# Side-chain changes in a minibinder against an ankyrin repeat protein

Target, an ankyrin repeat domain-containing protein from Actinomycetes: MNSDLSPTHSAVELGNLVELHRLLLAGADVHEEHDGLTLLHAAVDAEIDSHTQTGKPLHVDATALLLAHGADPQRKSGGGSGVSAHHMAFVSGHWLACALFEAWTARSQSGS

Starting binder, 92 residues: MSRLERFKKYLEKLARIVHKMEGKEAELERKMVRRVLRAIRMHEDPVDIAERALKVVDELMKKGKSELFPIVKKILEELLEEAKKEAEAAAQ

A model of the two together, with the target as the first chain:
Amino acid sequence: MNSDLSPTHSAVELGNLVELHRLLLAGADVHEEHDGLTLLHAAVDAEIDSHTQTGKPLHVDATALLLAHGADPQRKSGGGSGVSAHHMAFVSGHWLACALFEAWTARSQSGS
Amino acid sequence: MSRLERFKKYLEKLARIVHKMEGKEAELERKMVRRVLRAIRMHEDPVDIAERALKVVDELMKKGKSELFPIVKKILEELLEEAKKEAEAAAQ
Repeated sequence: MNSDLSPTHSAVELGNLVELHRLLLAGADVHEEHDGLTLLHAAVDAEIDSHTQTGKPLHVDATALLLAHGADPQRKSGGGSGVSAHHMAFVSGHWLACALFEAWTARSQSGS
Repeated sequence: MSRLERFKKYLEKLARIVHKMEGKEAELERKMVRRVLRAIRMHEDPVDIAERALKVVDELMKKGKSELFPIVKKILEELLEEAKKEAEAAAQ
């Protein structure tokens, strides 16, 4: 299971943001899917799972890093058959990721 | 509230319980809860959700035993049957 993860998905799962950033700078595909999860979906999943299990505060560090590298919160998982990471965050109750995605989208649309 | 939404909330509460438990059985139960919740959160079609979640439970039952696995599996089978009936009714 974990032995099948790509290097980028492994970095997201383990919260190794230094390695995730290094891989993306080296040309890793920010839109890569593993088991029907884009990197952004995997980040939202890991963030809400940690919160759901432990009660620790929500965070968006991996999510924000992926946005900075060009991840699209509206891109649907599973080659289009699934939902977007924004939708996943909404139904999960990940309000901080939702707020980030809304602010990010608004700035991108108002640019230039 | 739909039966699927009530089940999702039940799983969220169960996640907190199994998080505190020790042992290999608890590890499999945590994986089950996380992966079933992921299926619910990543898909919209109740038939698709139930089928994907059943696949998760069946895979984990091959790796070890838990009293939770048959219980969750039965709930998912009932949800799948209900979802199929609703889809058939909507198509008429």

The site is mainly helical. It includes an acidic cluster (target Glu13, Asp45 and Asp49), a polar stretch (Thr52, Gln53 and Thr54) and a largely nonpolar surface (Leu37, Ile48, Val83, Met88 and Val91). The binder meets it with its first two helices and the loop after them.

All structures and binding outcomes here are computed, and none is measured. Each step modifies the baseline, meaning the best design so far, and its changes are carried forward only if predicted binding improves.

## 1. R16K/R41Y

Binder Arg16 in helix 1 hydrogen-bonds to the backbone of target Thr52, and Arg41 in helix 2 lies against target Ile48 and Ser92. With R16K/R41Y, predicted binding improves greatly, and this design becomes the baseline.

Lys16 touches Thr52 without the hydrogen bond. Tyr41 keeps the arginine's partners and adds target Met88 and Val91. An aromatic ring plausibly suits this nonpolar patch better than a charged group, although the two changes are not separated here.

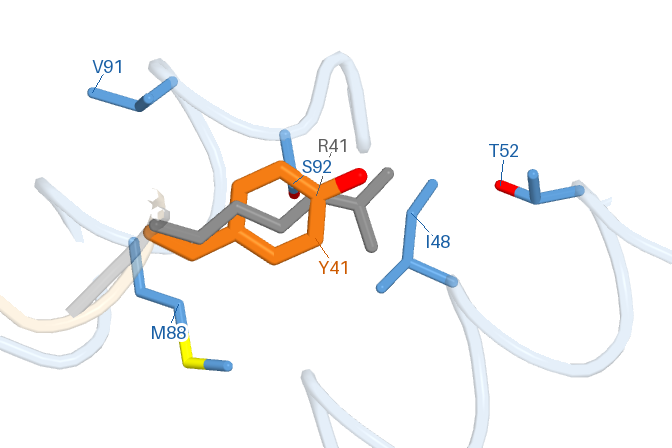
R41Y beside target Ile48, Met88, Val91 and Ser92, with the old side chain gray, the new one orange and target residues blue. Dashes in these pictures mark polar contacts in a single prediction; only those that persist from model to model count as bonds in the text.

## 2. Y41R/A53G

Binder Tyr41 covers target Ile48, Met88, Val91 and Ser92, while binder Ala53 in helix 3 has no regular partner on the target. Compared with the baseline, Y41R/A53G produces much looser predicted binding.

Arg41 reaches the same residues except Val91, and Gly53 remains off the interface. Losing the ring may matter, but glycine can also destabilize a helix, so the cause is ambiguous.

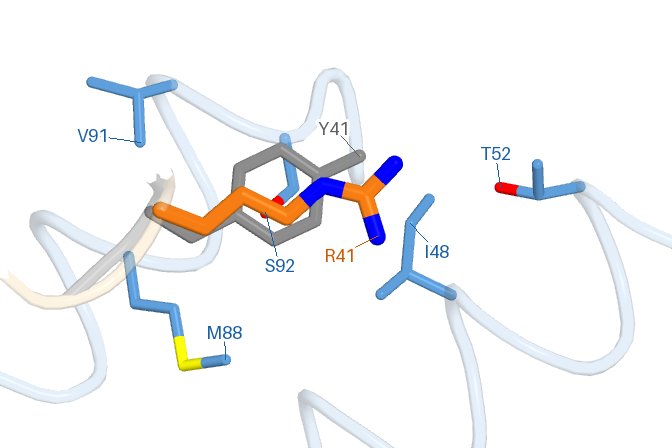
Y41R beside target Ile48, Met88, Val91 and Ser92.

## 3. K8E/E12R

In helix 1, binder Lys8 hydrogen-bonds to the backbone of target Val91, and Glu12 rests against target Thr52. The binder bearing K8E/E12R is predicted to engage the target about as tightly as the baseline, which is retained.

Glu8 only grazes Val91, and a backbone hydrogen bond between binder Met42 and target Val83 disappears. Arg12 keeps the Thr52 contact and bonds to the backbone of target Ser92, possibly offsetting those losses.

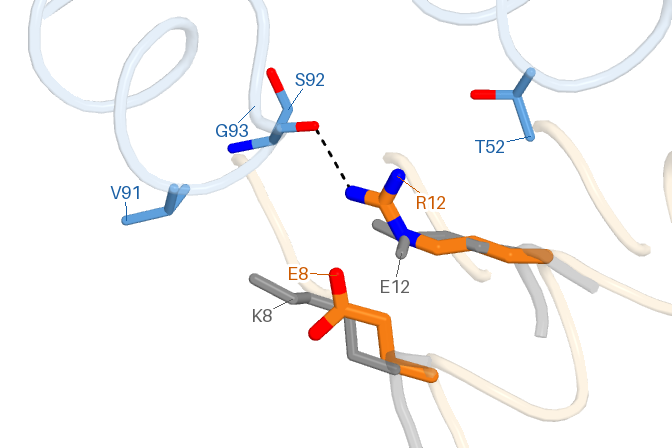
K8E/E12R near target Thr52, Val91 and Ser92.

## 4. E12N/A15Y

Binder Glu12 contacts target Thr52, and Ala15, a helical turn away, brushes Thr52 and Gln53. With E12N/A15Y, predicted binding goes down sharply.

The binder can no longer be placed reliably, so its new contacts are unknown. Asparagine may be too short for position 12, or tyrosine too bulky for position 15.

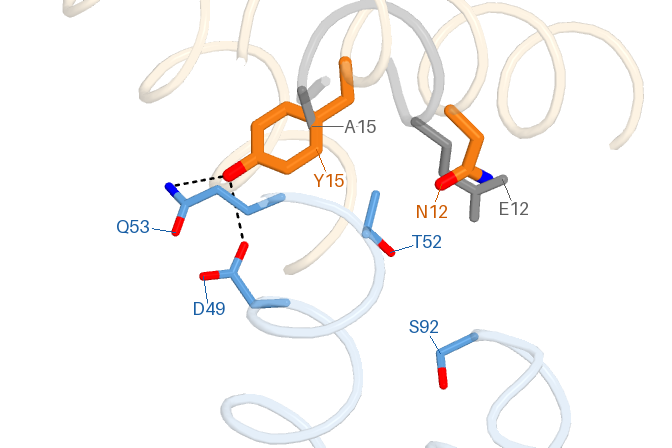
E12N/A15Y near target Asp49, Thr52, Gln53 and Ser92.

## 5. R38Q/I40Q

In helix 2, binder Arg38 lies against target Leu37 and forms a salt bridge with Asp45, while Ile40 just reaches target Val91. Upon R38Q/I40Q, the modelled complex forms far less readily.

No dependable binding geometry emerges. Neutral glutamine cannot form the salt bridge, and replacing the hydrophobic Ile40 may carry a separate cost.

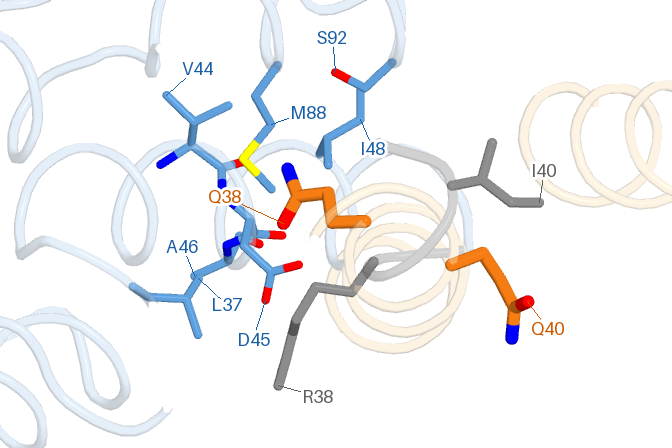
R38Q/I40Q laid onto the earlier pose, near target Leu37, Asp45, Ile48 and Met88.

## 6. K8A/E12D

Binder Lys8 bonds to the backbone of target Val91, and Glu12 touches target Thr52. For K8A/E12D, predicted binding deteriorates severely relative to the baseline.

The binder's placement is uncertain. Alanine cannot supply the side-chain hydrogen bond, but step 3 tolerates its loss alongside Arg12. Aspartate, shorter than glutamate and less suited to helices, may therefore contribute.

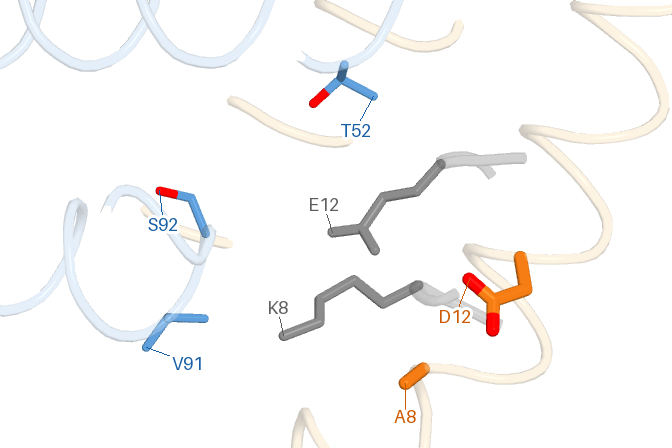
K8A/E12D laid onto the earlier pose, near target Thr52, Val91 and Ser92.

## 7. R38S

Binder Arg38 contacts target Leu37 and pairs with Asp45. R38S alone produces far looser predicted binding than the baseline.

The complex has no well-defined arrangement. Serine offers neither a positive charge for Asp45 nor a long aliphatic stem for Leu37, and both features probably help the arginine hold this position.

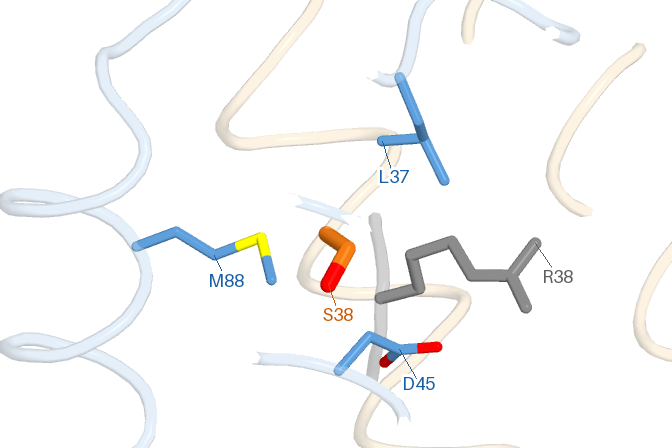
R38S near target Leu37, Asp45 and Met88.

## 8. K16D

Binder Lys16 rests against target Thr52. The binder bearing K16D is expected to engage the target much less tightly than the baseline does.

Its position on the target is unresolved. Arginine and lysine, both long and positive, are accommodated here. Aspartate probably lacks their reach and brings negative charge toward an already acidic site.

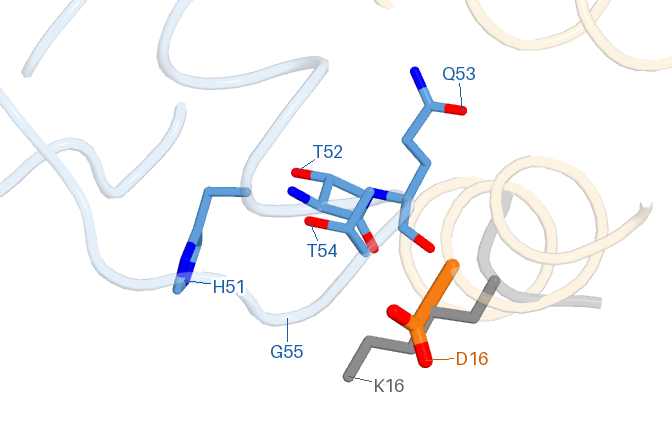
K16D laid onto the earlier pose, near target Thr52, Gln53 and Thr54.

## 9. E12F

Binder Glu12 lies against target Thr52. With E12F, computed binding drops steeply.

The model gives no trustworthy placement. Glutamate and arginine both fit here, which suggests that a rigid, nonpolar ring is a poor substitute for a flexible chain with a polar tip.

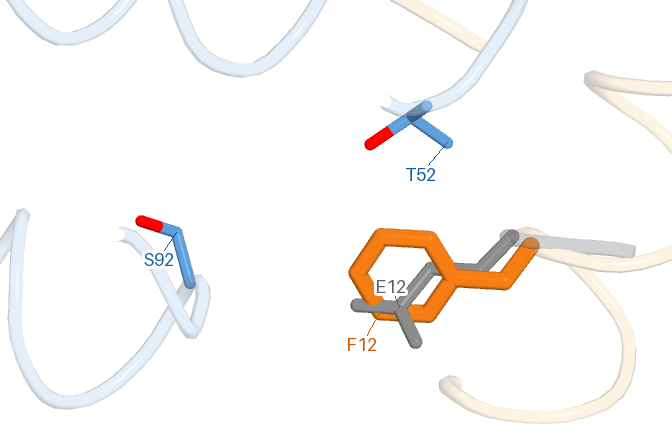
E12F laid onto the earlier pose, near target Thr52 and Ser92.

## 10. E59F

Binder Glu59 in helix 3 makes no consistent contact with the target. Upon E59F, the complex is predicted to form far less readily.

Phe59 also stays clear of the target, so the contacts do not explain the result. An effect on the binder's own fold is possible.

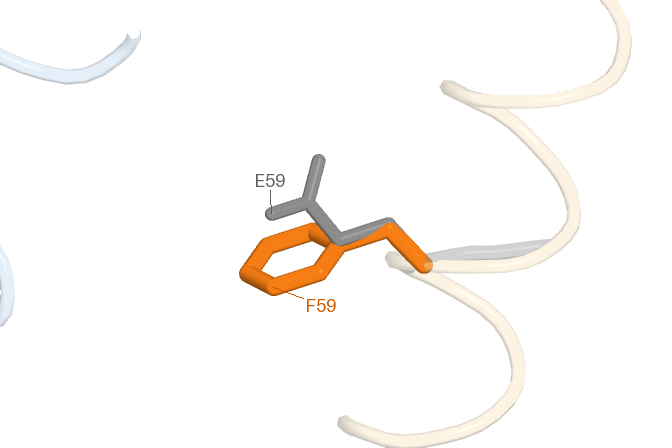
E59F with the old binder laid onto the new pose and no target residue close enough to draw.

## 11. R34Y

Binder Arg34 in helix 2 forms salt bridges with target Glu13, Asp45 and Asp49. For R34Y, predicted binding deteriorates greatly.

The variant finds no reliable position. Tyrosine is large but uncharged, and probably leaves the clustered carboxylates without the positive partner that arginine provides.

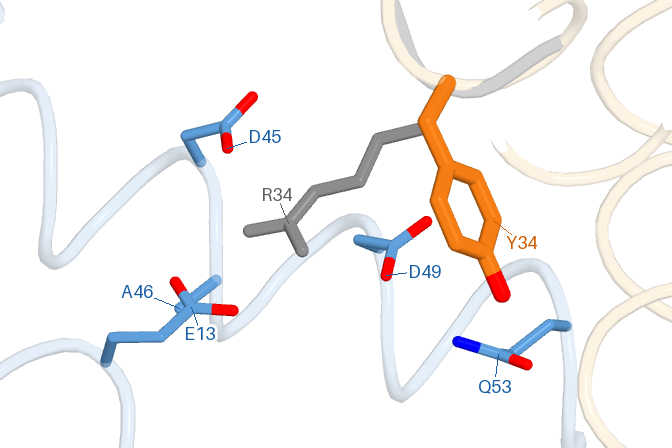
R34Y laid onto the earlier pose, near target Glu13, Asp45 and Asp49.

## 12. R30E

Binder Arg30, a turn before Arg34, has no persistent contact with the target. Compared with the baseline, R30E produces much looser modelled binding.

The arrangement of the complex is uncertain, and no lost contact accounts for this. Reversing a charge near the acidic cluster may cause longer-range repulsion or disturb charge pairing within the binder.

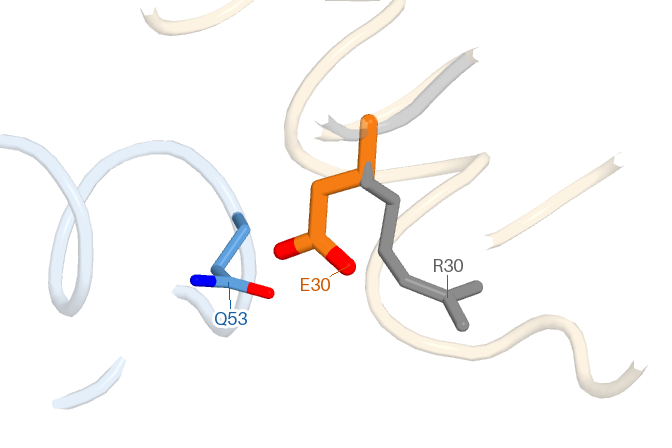
R30E laid onto the earlier pose, near target Gln53.

## 13. A15T/R38Y

Binder Ala15 lightly touches target Thr52 and Gln53, and Arg38 meets target Leu37 and Asp45. The binder bearing A15T/R38Y is predicted to engage the target far less tightly than the baseline does.

No credible geometry is obtained. Like glutamine and serine, tyrosine removes the charge that pairs with Asp45. That could suffice, although the branched Thr15 may also fit poorly.

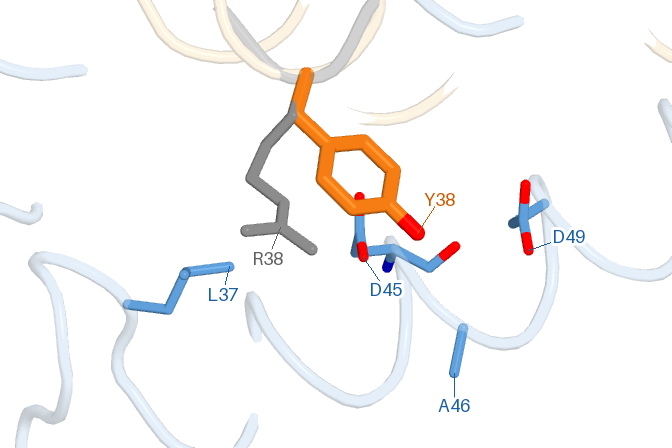
R38Y laid onto the earlier pose, near target Leu37, Asp45 and Asp49.

## 14. H19N

Binder His19 in helix 1 hydrogen-bonds to target Gln53 and lies against both Gln53 and Thr54. With H19N, predicted binding goes down markedly.

The binder is not placed with any certainty. Asparagine can form hydrogen bonds, but it lacks the ring's contact surface and is a weak helix former, either of which may count here.

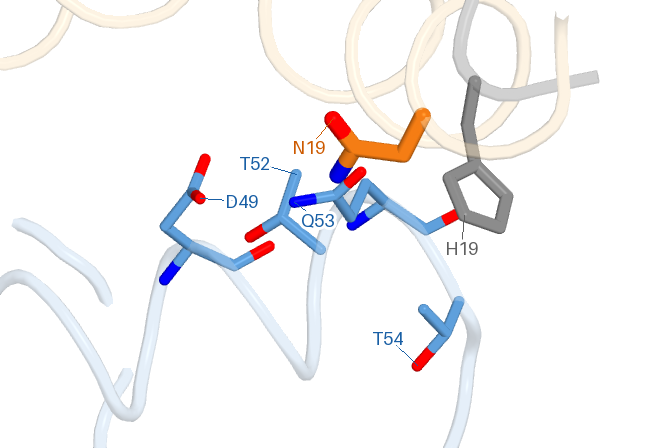
H19N laid onto the earlier pose, near target Thr52, Gln53 and Thr54.

## 15. E12Q

Binder Glu12 contacts target Thr52. Upon E12Q, the modelled complex forms more readily, and this design becomes the baseline.

Gln12 keeps the Thr52 contact, and binder Ala15 settles against target Gln53, while the backbone bond from binder Met42 to target Val83 is lost. Glutamine preserves glutamate's length and polarity without its negative charge, which plausibly suits an acidic target.

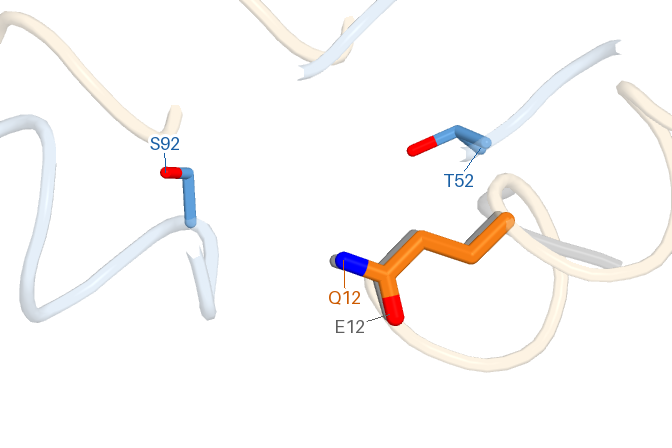
E12Q near target Thr52 and Ser92.

## 16. Q12E/H19A

Binder Gln12 touches target Thr52, and His19 meets target Gln53 and Thr54. For Q12E/H19A, predicted binding deteriorates relative to the new baseline.

Glu12 still touches Thr52. Ala19 contacts Gln53 but loses the hydrogen bond and Thr54. Binder Ala15 also slips from Gln53, and Tyr41 from target Ile48. Undoing step 15 is itself expected to cost binding, so the share due to H19A is unclear. Unlike Asn19, the helix-favoring Ala19 still permits a defined complex.

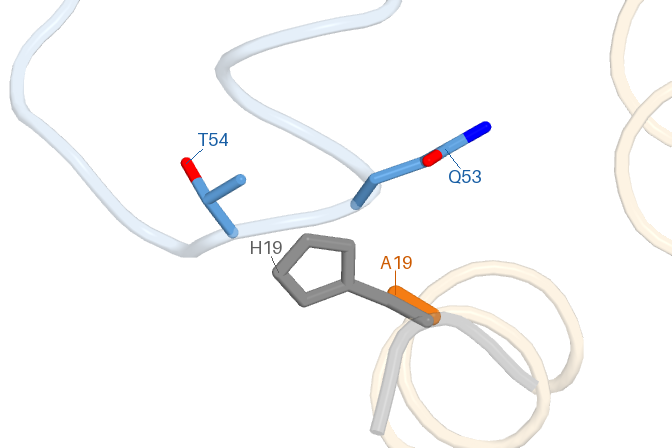
H19A near target Gln53 and Thr54.

## 17. A15V/E44W

Binder Ala15 sits against target Gln53, and Glu44, in the loop after helix 2, contacts target Val83 and His87. A15V/E44W produces far looser predicted binding than the baseline.

The new contacts cannot be determined. Valine may crowd Gln53, or tryptophan may be too large for the loop's place at the interface.

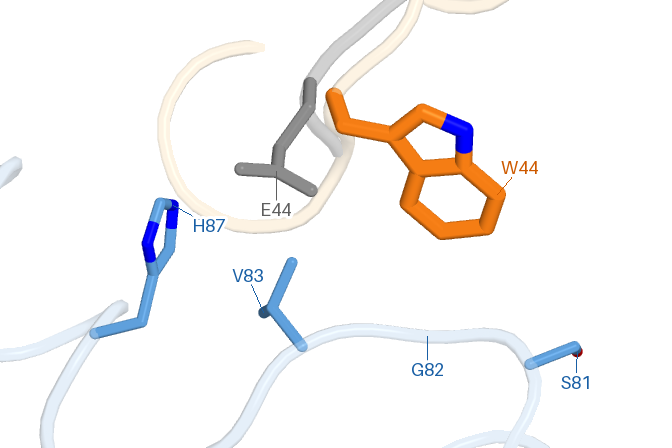
E44W laid onto the earlier pose, near target Ser81, Gly82, Val83 and His87.

## 18. Y41L

Binder Tyr41 spans target Ile48, Met88, Val91 and Ser92. The binder bearing Y41L is expected to engage the target much less tightly than the baseline does.

No reliable placement results, whereas arginine at this position does allow one. Hydrophobicity alone thus seems insufficient: leucine lacks the reach, flat group and polar tip that tyrosine and arginine share.

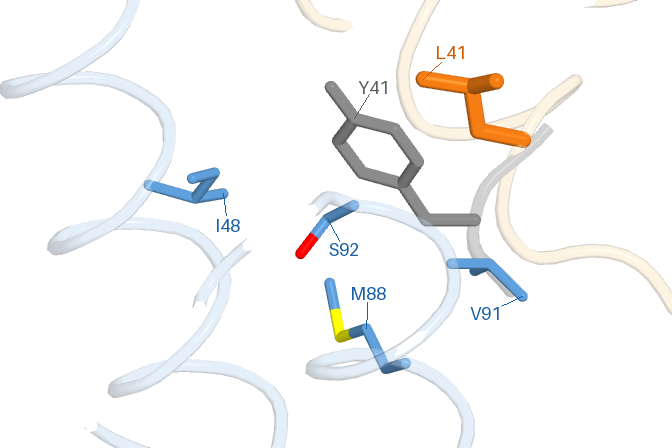
Y41L laid onto the earlier pose, near target Ile48, Met88, Val91 and Ser92.

## 19. R30S/M42Q

Binder Arg30 has no regular target partner, while Met42 in helix 2 nestles against target Leu37, His41 and Met88. With R30S/M42Q, predicted binding goes down sharply.

The complex is poorly defined. Glutamine would put a polar amide into a largely nonpolar contact, but step 12 shows that position 30 is also sensitive, so either change could be responsible.

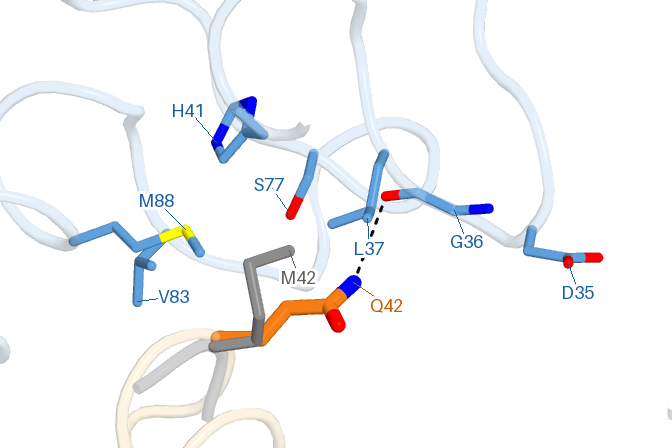
M42Q near target Leu37, His41, Val83 and Met88.

## The final design and what the target favors

The best design is that of step 15, carrying E12Q/R16K/R41Y. Its predicted binding is far better than that of the starting binder, and its interface is modelled with confidence.

Final binder: MSRLERFKKYLQKLAKIVHKMEGKEAELERKMVRRVLRAIYMHEDPVDIAERALKVVDELMKKGKSELFPIVKKILEELLEEAKKEAEAAAQ

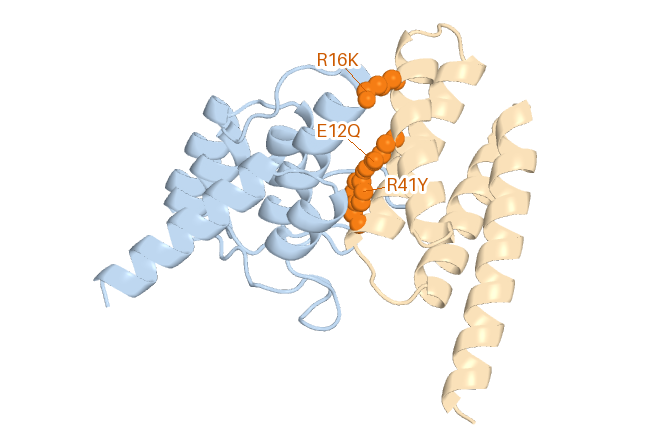
The whole final complex, with the target pale blue, the binder pale orange and the side chains that differ from the start as orange spheres.

On binder helix 2, the predictions favor long, positive side chains facing the acidic cluster: Arg34 for target Glu13, Asp45 and Asp49, and Arg38 for Asp45 and Leu37. Tyrosine is the preferred residue tried at position 41, where it covers target Ile48, Met88, Val91 and Ser92. Met42 and Glu44 extend the interface toward target His41, Val83 and His87, although neither is changed in isolation.

On helix 1, the predictions favor a long, neutral, polar residue at position 12 and a long, positive one at 16, both against target Thr52. His19 serves target Gln53 and Thr54, and Lys8 bonds to the Val91 backbone, though it appears replaceable when position 12 is arginine. Alanine is the safest choice at 15, with larger residues tested only alongside other changes.

The predictions argue against removing the charge at binder positions 34 or 38, and against phenylalanine at 12, aspartate at 16, asparagine at 19 and leucine at 41. Positions without target contacts also need care, since R30E and E59F each greatly weaken predicted binding.